The target is EIZ39_09855, a small RNA-binding protein from Bacillota; the sequence used here may be one domain of it. The binder is a 68-residue minibinder, improved by trying edits round after round, each on the best design so far. Every structure and every outcome below was computed, none was measured, and whether any of these designs really binds is unknown.

Target sequence: MSYEKVKQATQLTIGMKQTLKAVEQGMVKEVFVAKDADPKVTGKIALLCKEKNIPVEIVDSMKQLGKACGIEVGAATAAILIHE

Starting binder sequence: MTRQEIAIMLENAAEELYRPDKRRFVRAFRSLGMSRREIREMIAEYKEDASEAGKEYMRELLELVKNQ

The site on the target is a mostly greasy, shallow-featured surface. Helices supply M16, K17, V41, T42 and M62, a strand supplies I14, and loops supply G15, A37, D38 and the run from I71 to A76. Most of these side chains are small or hydrophobic. The charged exceptions are K17, which is positive, and D38 and E72, which are negative. The loops also expose backbone that a polar side chain can bond to.

The starting binder met this site mainly with its first helix. E5 lay against I71, E72 and V73 and hydrogen-bonded to the backbone of E72. I8 covered I14 and V73, and M9 also sat on V73. E11 rested on G15 and M16 while bonding to the backbone of M16 and K17, and N12 bonded to the backbone of G74. E15 lay against M16 and V41. In the loop that follows, L17 reached A37, V41 and M62. From the third helix, E45 paired its charge with K17.

The first round changed E to Q at position 11, N to I at position 12, E to Q at position 15 and R to K at position 24. The first three replaced the contacts just described; R24, on the second helix, only grazed the target's E72 and V73. The result was a far poorer predicted binder, and the starting design stayed the best. The model gave no dependable placement, so the new contacts are unknown. One possible reason is that Q11 stays polar but loses the negative charge that E11 held near the target's K17.

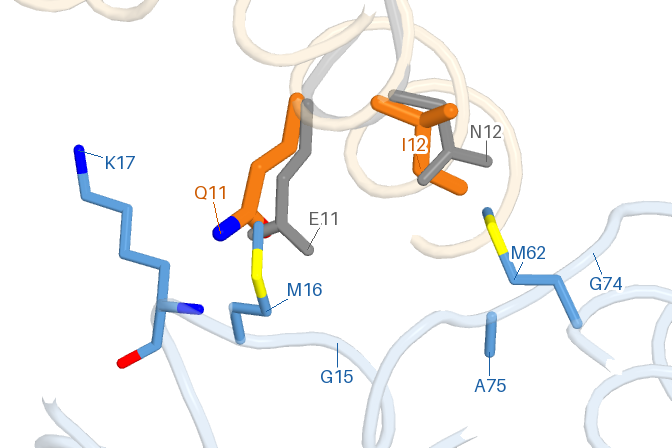
E11Q and N12I laid onto the earlier design's pose, with the old side chains gray, the new ones orange and target residues including G15, M16, K17 and G74 blue. Here and below, any dashes link polar atoms that lie close in one sampled model; only those that persist from model to model count as bonds in the text.

The next round took M to E at position 1, Q to W at position 4, M to Y at position 9 and R to K at position 24. M1 had brushed V73, Q4 had lightly met I14 and I71, and M9 had covered V73. The modelled interface deteriorated badly, and none of these edits was kept. Again no placement could be trusted. W4 and Y9 are both bulky aromatics, and they may have been too large for their places at the loop.

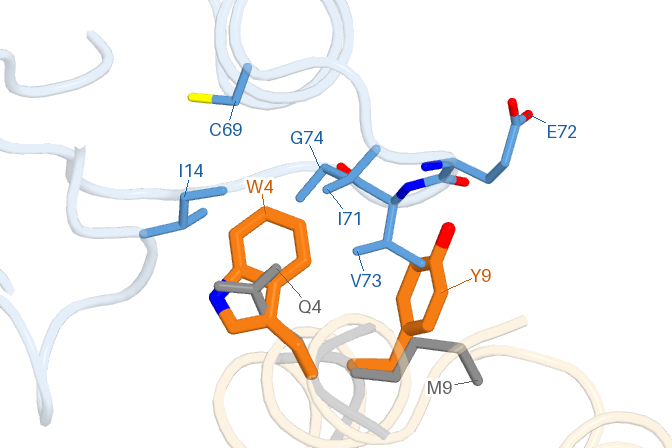
Q4W and M9Y laid onto the earlier design's pose, near target residues I14, I71, E72 and V73.

Another round combined E to L at position 5, N to T at position 12, R to K at position 24 and Y to Q at position 46. E5 and N12 each held a hydrogen bond to the loop backbone, at E72 and G74, while Y46 on the third helix only skimmed K17. This was a far poorer predicted binder, and the starting design remained in place. The pose was too uncertain to read. Leucine cannot make the hydrogen bond that E5's side chain made, which probably contributed.

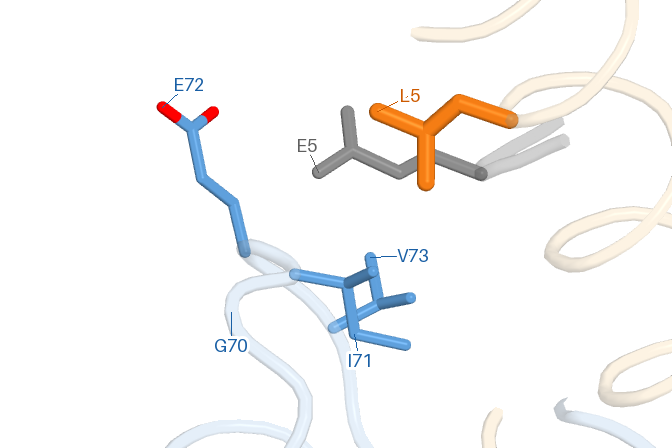
E5L beside target residues I71, E72 and V73.

Round four put F at two positions: Q to F at position 4 and L to F at position 17. Q4 had slight contact with I14 and I71; L17 sat against A37, V41 and M62. The design was a poorer predicted binder, so both edits were dropped. Yet this time the pose was readable and the contacts had grown. F4 lay firmly on I14 and I71, and F17 added D38, T42 and A76 to the old set. The contacts therefore don't explain the loss, and they show that more touching is not always a better prediction.

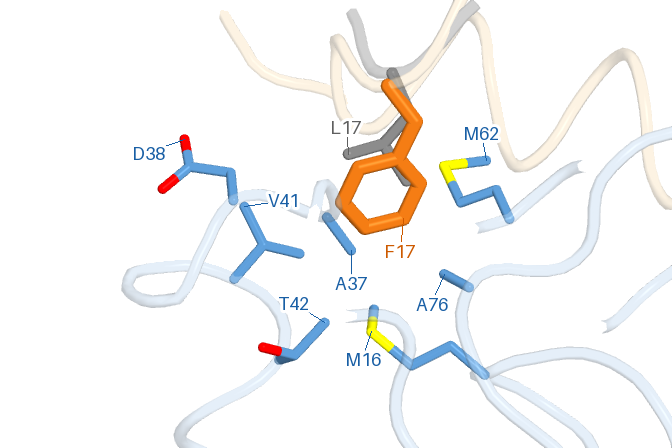
L17F among target residues A37, D38, V41, T42, M62 and A76.

Round five paired E to Y at position 5 with Y to E at position 46. The first replaced the residue bonded to the backbone of E72, the second a residue at the edge of K17. The predicted binding fell by a large margin, and the best design so far was unchanged. No reliable contacts came out of the model. Tyrosine is larger than glutamate and uncharged, so it may not have suited the place E5 filled.

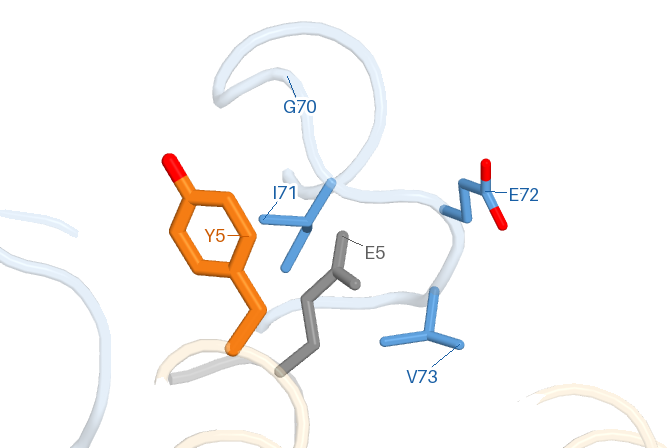
E5Y beside target residues I71, E72 and V73.

Round six joined N to Y at position 12 with L to F at position 17. N12 was the residue bonded to the backbone of G74, and L17 the loop residue on A37, V41 and M62. The modelled interface deteriorated plainly, though not as steeply as in the round before, and neither edit was carried forward. The placement was unclear. Tyrosine is much bulkier than asparagine, which may have disturbed the fit near G74, but F17 was present too and the blame can't be divided.

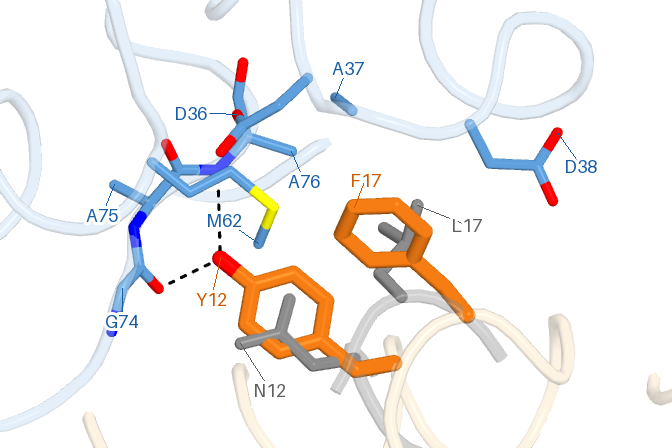
N12Y and L17F near target residues A37, D38, M62, G74 and A75.

Round seven made four edits: M to L at position 9, E to D at position 11, E to Y at position 15 and E to F at position 16. M9 covered V73, E11 held G15, M16 and the backbone of M16 and K17, and E15 lay on M16 and V41. E16, in the loop, had no lasting contact. This was a better predicted binder, and all four edits became part of the best design so far. L9, D11 and Y15 kept the contacts of the residues they replaced, and F16 still had none. Elsewhere, I8 gained I71 and L17 lost M62. Tyrosine may suit the hydrophobic M16 and V41 better than a charged side chain, though no edit was tested alone.

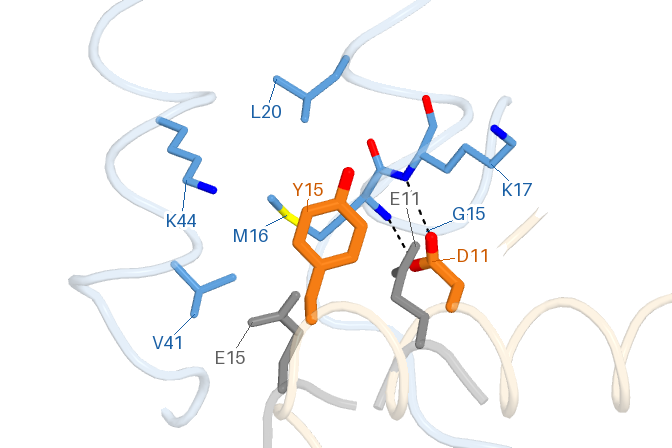
E11D and E15Y with target residues G15, M16, K17 and V41.

Round eight returned to two loop-bonding residues, with E to P at position 5 and N to D at position 12. Both still held their bonds, to the backbone of E72 and G74. The outcome was a far poorer predicted binder, and the round-seven design stood. Its contacts could not be read with confidence. Proline's side chain has no polar group to replace the bond made by E5, a likely part of the cost.

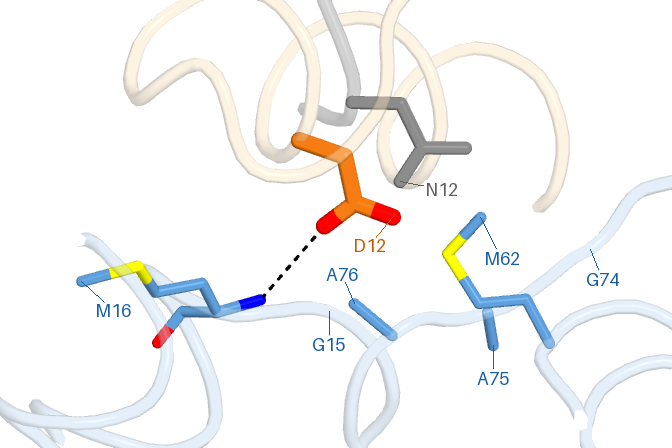
N12D near target residues G15, M16, G74 and A75.

Round nine tried E to L at position 5 again, now with E to G at position 45. E45 lay against K17 and also hydrogen-bonded to it through its own backbone. Predicted binding dropped heavily, and both edits were discarded. The pose was again unreliable. Leucine had now failed at position 5 in two different companies, which fits a need for the polar bond there, although G45 may have added to the loss.

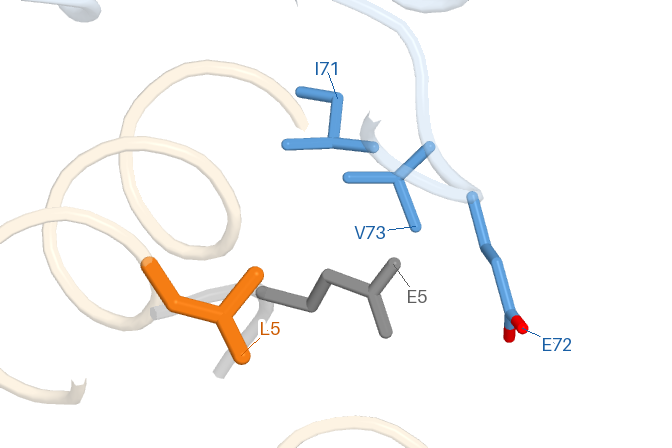
E5L in the round-nine design, beside target residues I71, E72 and V73.

Round ten trimmed two residues, I to V at position 8 and Y to V at position 18. I8 covered I14, I71 and V73, while Y18 had no lasting contact. The modelled interface improved, and both edits were kept. V8 held all three contacts and added A75; V18 still touched nothing steadily. Around them, Y15 moved its contact from V41 to K17, F16 now met M16 and A37, and L17 let go of V41. The slightly smaller valine may have settled more closely against the loop.

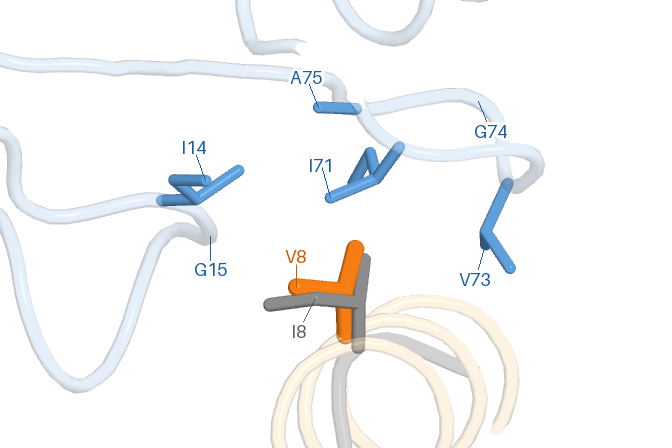
I8V among target residues I14, I71, V73 and A75.

Round eleven went smaller still at position 8, V to A, and added D to N at position 49. V8 touched I14, I71, V73 and A75, and D49, on the third helix, formed a salt bridge with K17. This proved a poorer predicted binder, and V8 and D49 stayed. A8 reached only V73, and N49 had no steady contact. Y15 slid back from K17 to V41, L17 regained V41, F16 lost M16 and A37, and Q4 picked up I71. Alanine is probably too small to cover this patch, and neutral asparagine cannot form the salt bridge.

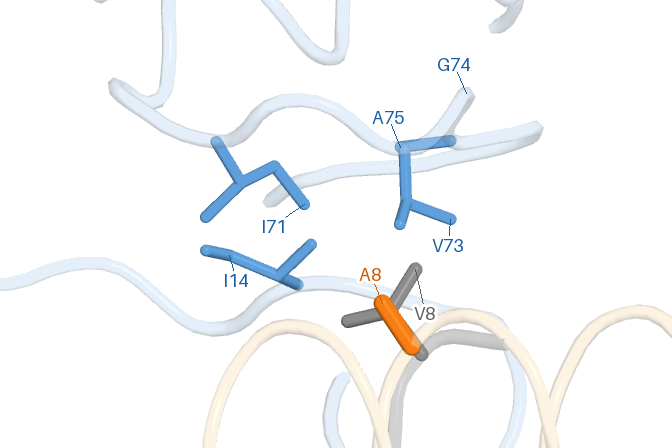
V8A among target residues I14, I71, V73 and A75.

Round twelve changed E to R at position 5 and D to I at position 11. E5 lay on I71 and V73 and bonded to the backbone of E72; D11 held G15, M16 and the backbone of M16 and K17. The predicted interface became far worse, and neither edit was kept. No firm placement emerged. Both edits removed a negative charge from a residue that had been hydrogen-bonding, and this is the likeliest common thread.

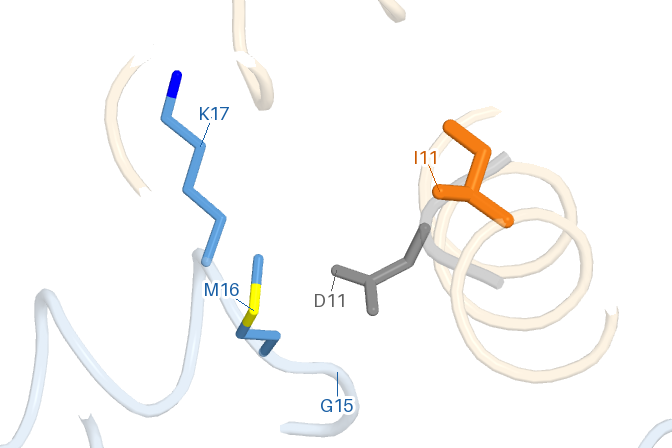
D11I beside target residues G15, M16 and K17.

Round thirteen brought Q to I at position 4, V to W at position 8, D to Q at position 11 and F to M at position 16. Q4 had only light contact, V8 and D11 held the contacts already described, and F16 now covered M16, A37, V41, T42 and A76. The design was a much poorer predicted binder and was set aside. Its contacts are unknown. Tryptophan is far larger than valine and may not have fitted where V8 sat, but three other edits came with it.

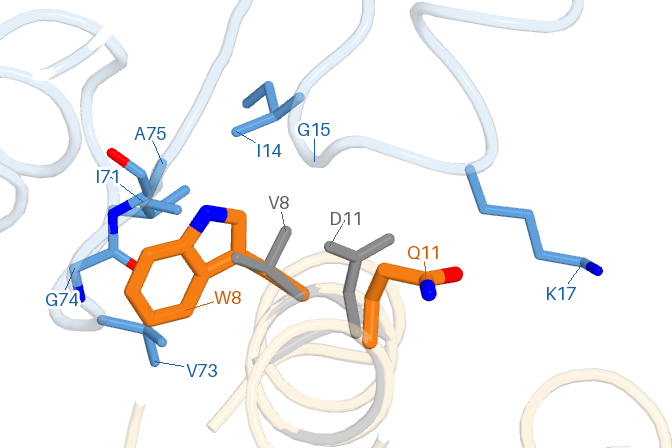
V8W and D11Q laid onto the earlier design's pose, near target residues I14, G15, K17, I71 and A75.

Round fourteen made L to G at position 17 and E to K at position 45. By now L17 had no lasting contact, and E45 lay against K17 with a backbone hydrogen bond to it. A better predicted binder resulted, and both edits joined the best design so far. G17 likewise touched nothing steadily. K45 kept the backbone bond but lost the side-chain contact. The contacts don't explain the gain, especially as K45 places a second positive charge near K17.

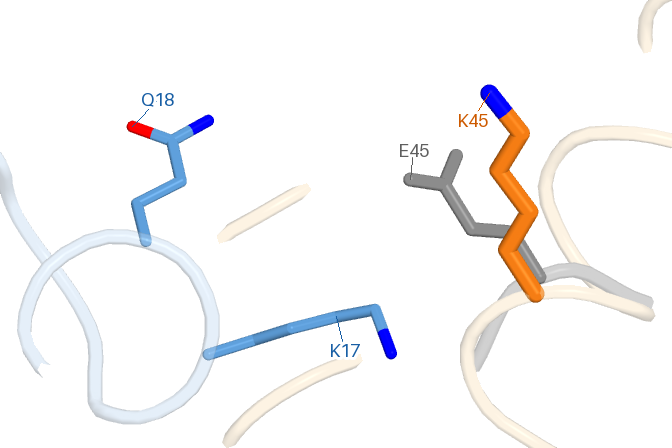
E45K near target residues K17 and Q18.

Round fifteen altered four contact residues: E to Q at position 5, N to M at position 12, Y to F at position 15 and F to Y at position 16. E5 and N12 held their loop bonds, Y15 lay on K17, and F16 covered its hydrophobic patch. The predicted interface deteriorated sharply, and all four edits were dropped. The model could not place the new side chains securely. Methionine cannot replace the hydrogen bond N12 made to G74, one plausible loss among several.

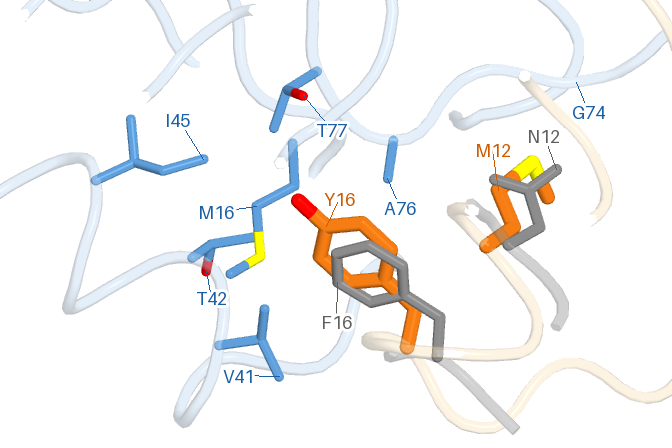
N12M and F16Y near target residues M16, V41, T42, G74 and A76.

Round sixteen tested E to K at position 5 with F to I at position 16. The old residues were the one bonded to the backbone of E72 and the aromatic on M16, A37, V41, T42 and A76. The outcome was a far poorer predicted binder, and both edits were rejected. Here the contacts were readable. K5 formed a salt bridge with E72 and touched V73, but lost I71 and the backbone bond. I16 gained M62 but lost A37 and T42, and V8 lost A75. The new salt bridge evidently did not make up for the other changes in the model.

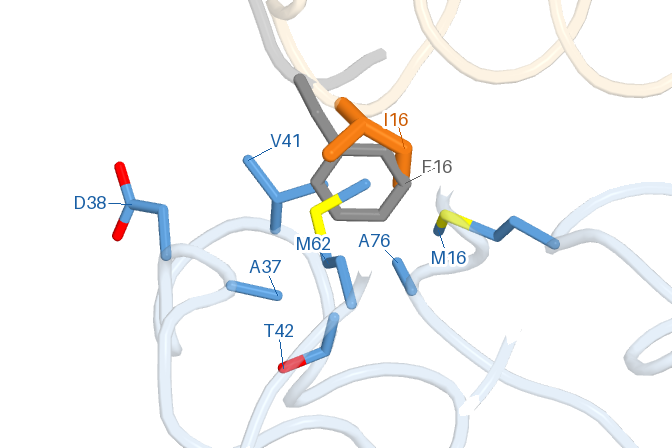
F16I among target residues M16, A37, V41, T42, M62 and A76.

Round seventeen set D to L at position 11 and F to N at position 16. D11 bonded to the backbone of M16 and K17, and F16 covered the same hydrophobic patch. Predicted binding worsened greatly, and neither edit was adopted. The pose gave no trustworthy contacts. Leucine cannot make D11's hydrogen bonds, which may explain part of the fall.

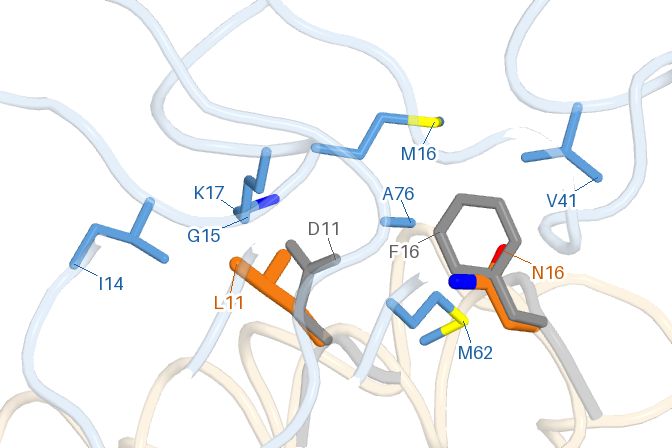
D11L and F16N laid onto the earlier design's pose, near target residues G15, M16, K17, V41 and A76.

The best design overall was therefore the one from round fourteen, a far better predicted binder than the start. It carries V8, L9, D11, Y15, F16, G17, V18 and K45.

Final binder sequence: MTRQEIAVLLDNAAYFGVRPDKRRFVRAFRSLGMSRREIREMIAKYKEDASEAGKEYMRELLELVKNQ

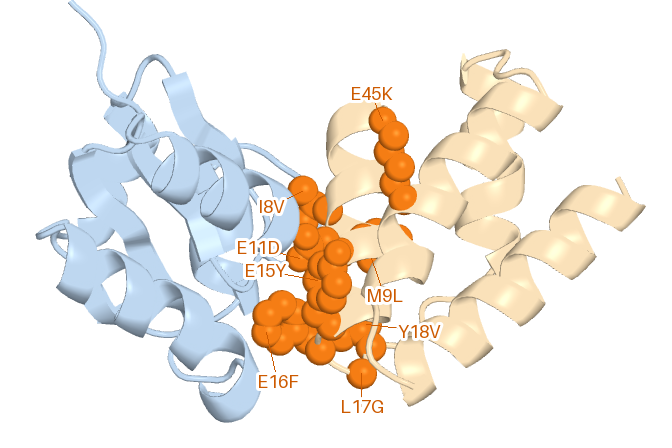
The whole final complex, with the target pale blue, the binder pale orange and the side chains that differ from the start shown as orange spheres.

The predictions favor a binder that treats this target as a hydrophobic surface edged with backbone to bond to. On the binder, position 5 wants glutamate: L, Y, P, R, Q and K all came with large losses, though always alongside other edits. Position 12 wants asparagine for the backbone of G74, since I, T, Y, D and M all fared worse, again never alone. Position 11 wants a short acidic side chain; E and D both served, while Q, I and L appeared only in losing designs.

Between these polar anchors, position 8 seems to want a mid-sized hydrophobic residue. Valine did well, alanine lost contacts, and tryptophan came with a large loss. Position 16 seems to want phenylalanine over M16, A37, V41, T42 and A76, as M, Y, I and N all came in poorer designs. Tyrosine at 15 and leucine at 9 arrived with a gain, but their own shares are unknown. On the third helix, D49 offers K17 a salt bridge worth keeping, while the benefit of K45 remains unexplained.

The things to avoid are losing the acid at 5 or 11, giving up N12, and making position 8 much larger or smaller. Phenylalanine at 17 is also a poor bet, since both designs that had it fared worse, once despite wider contact.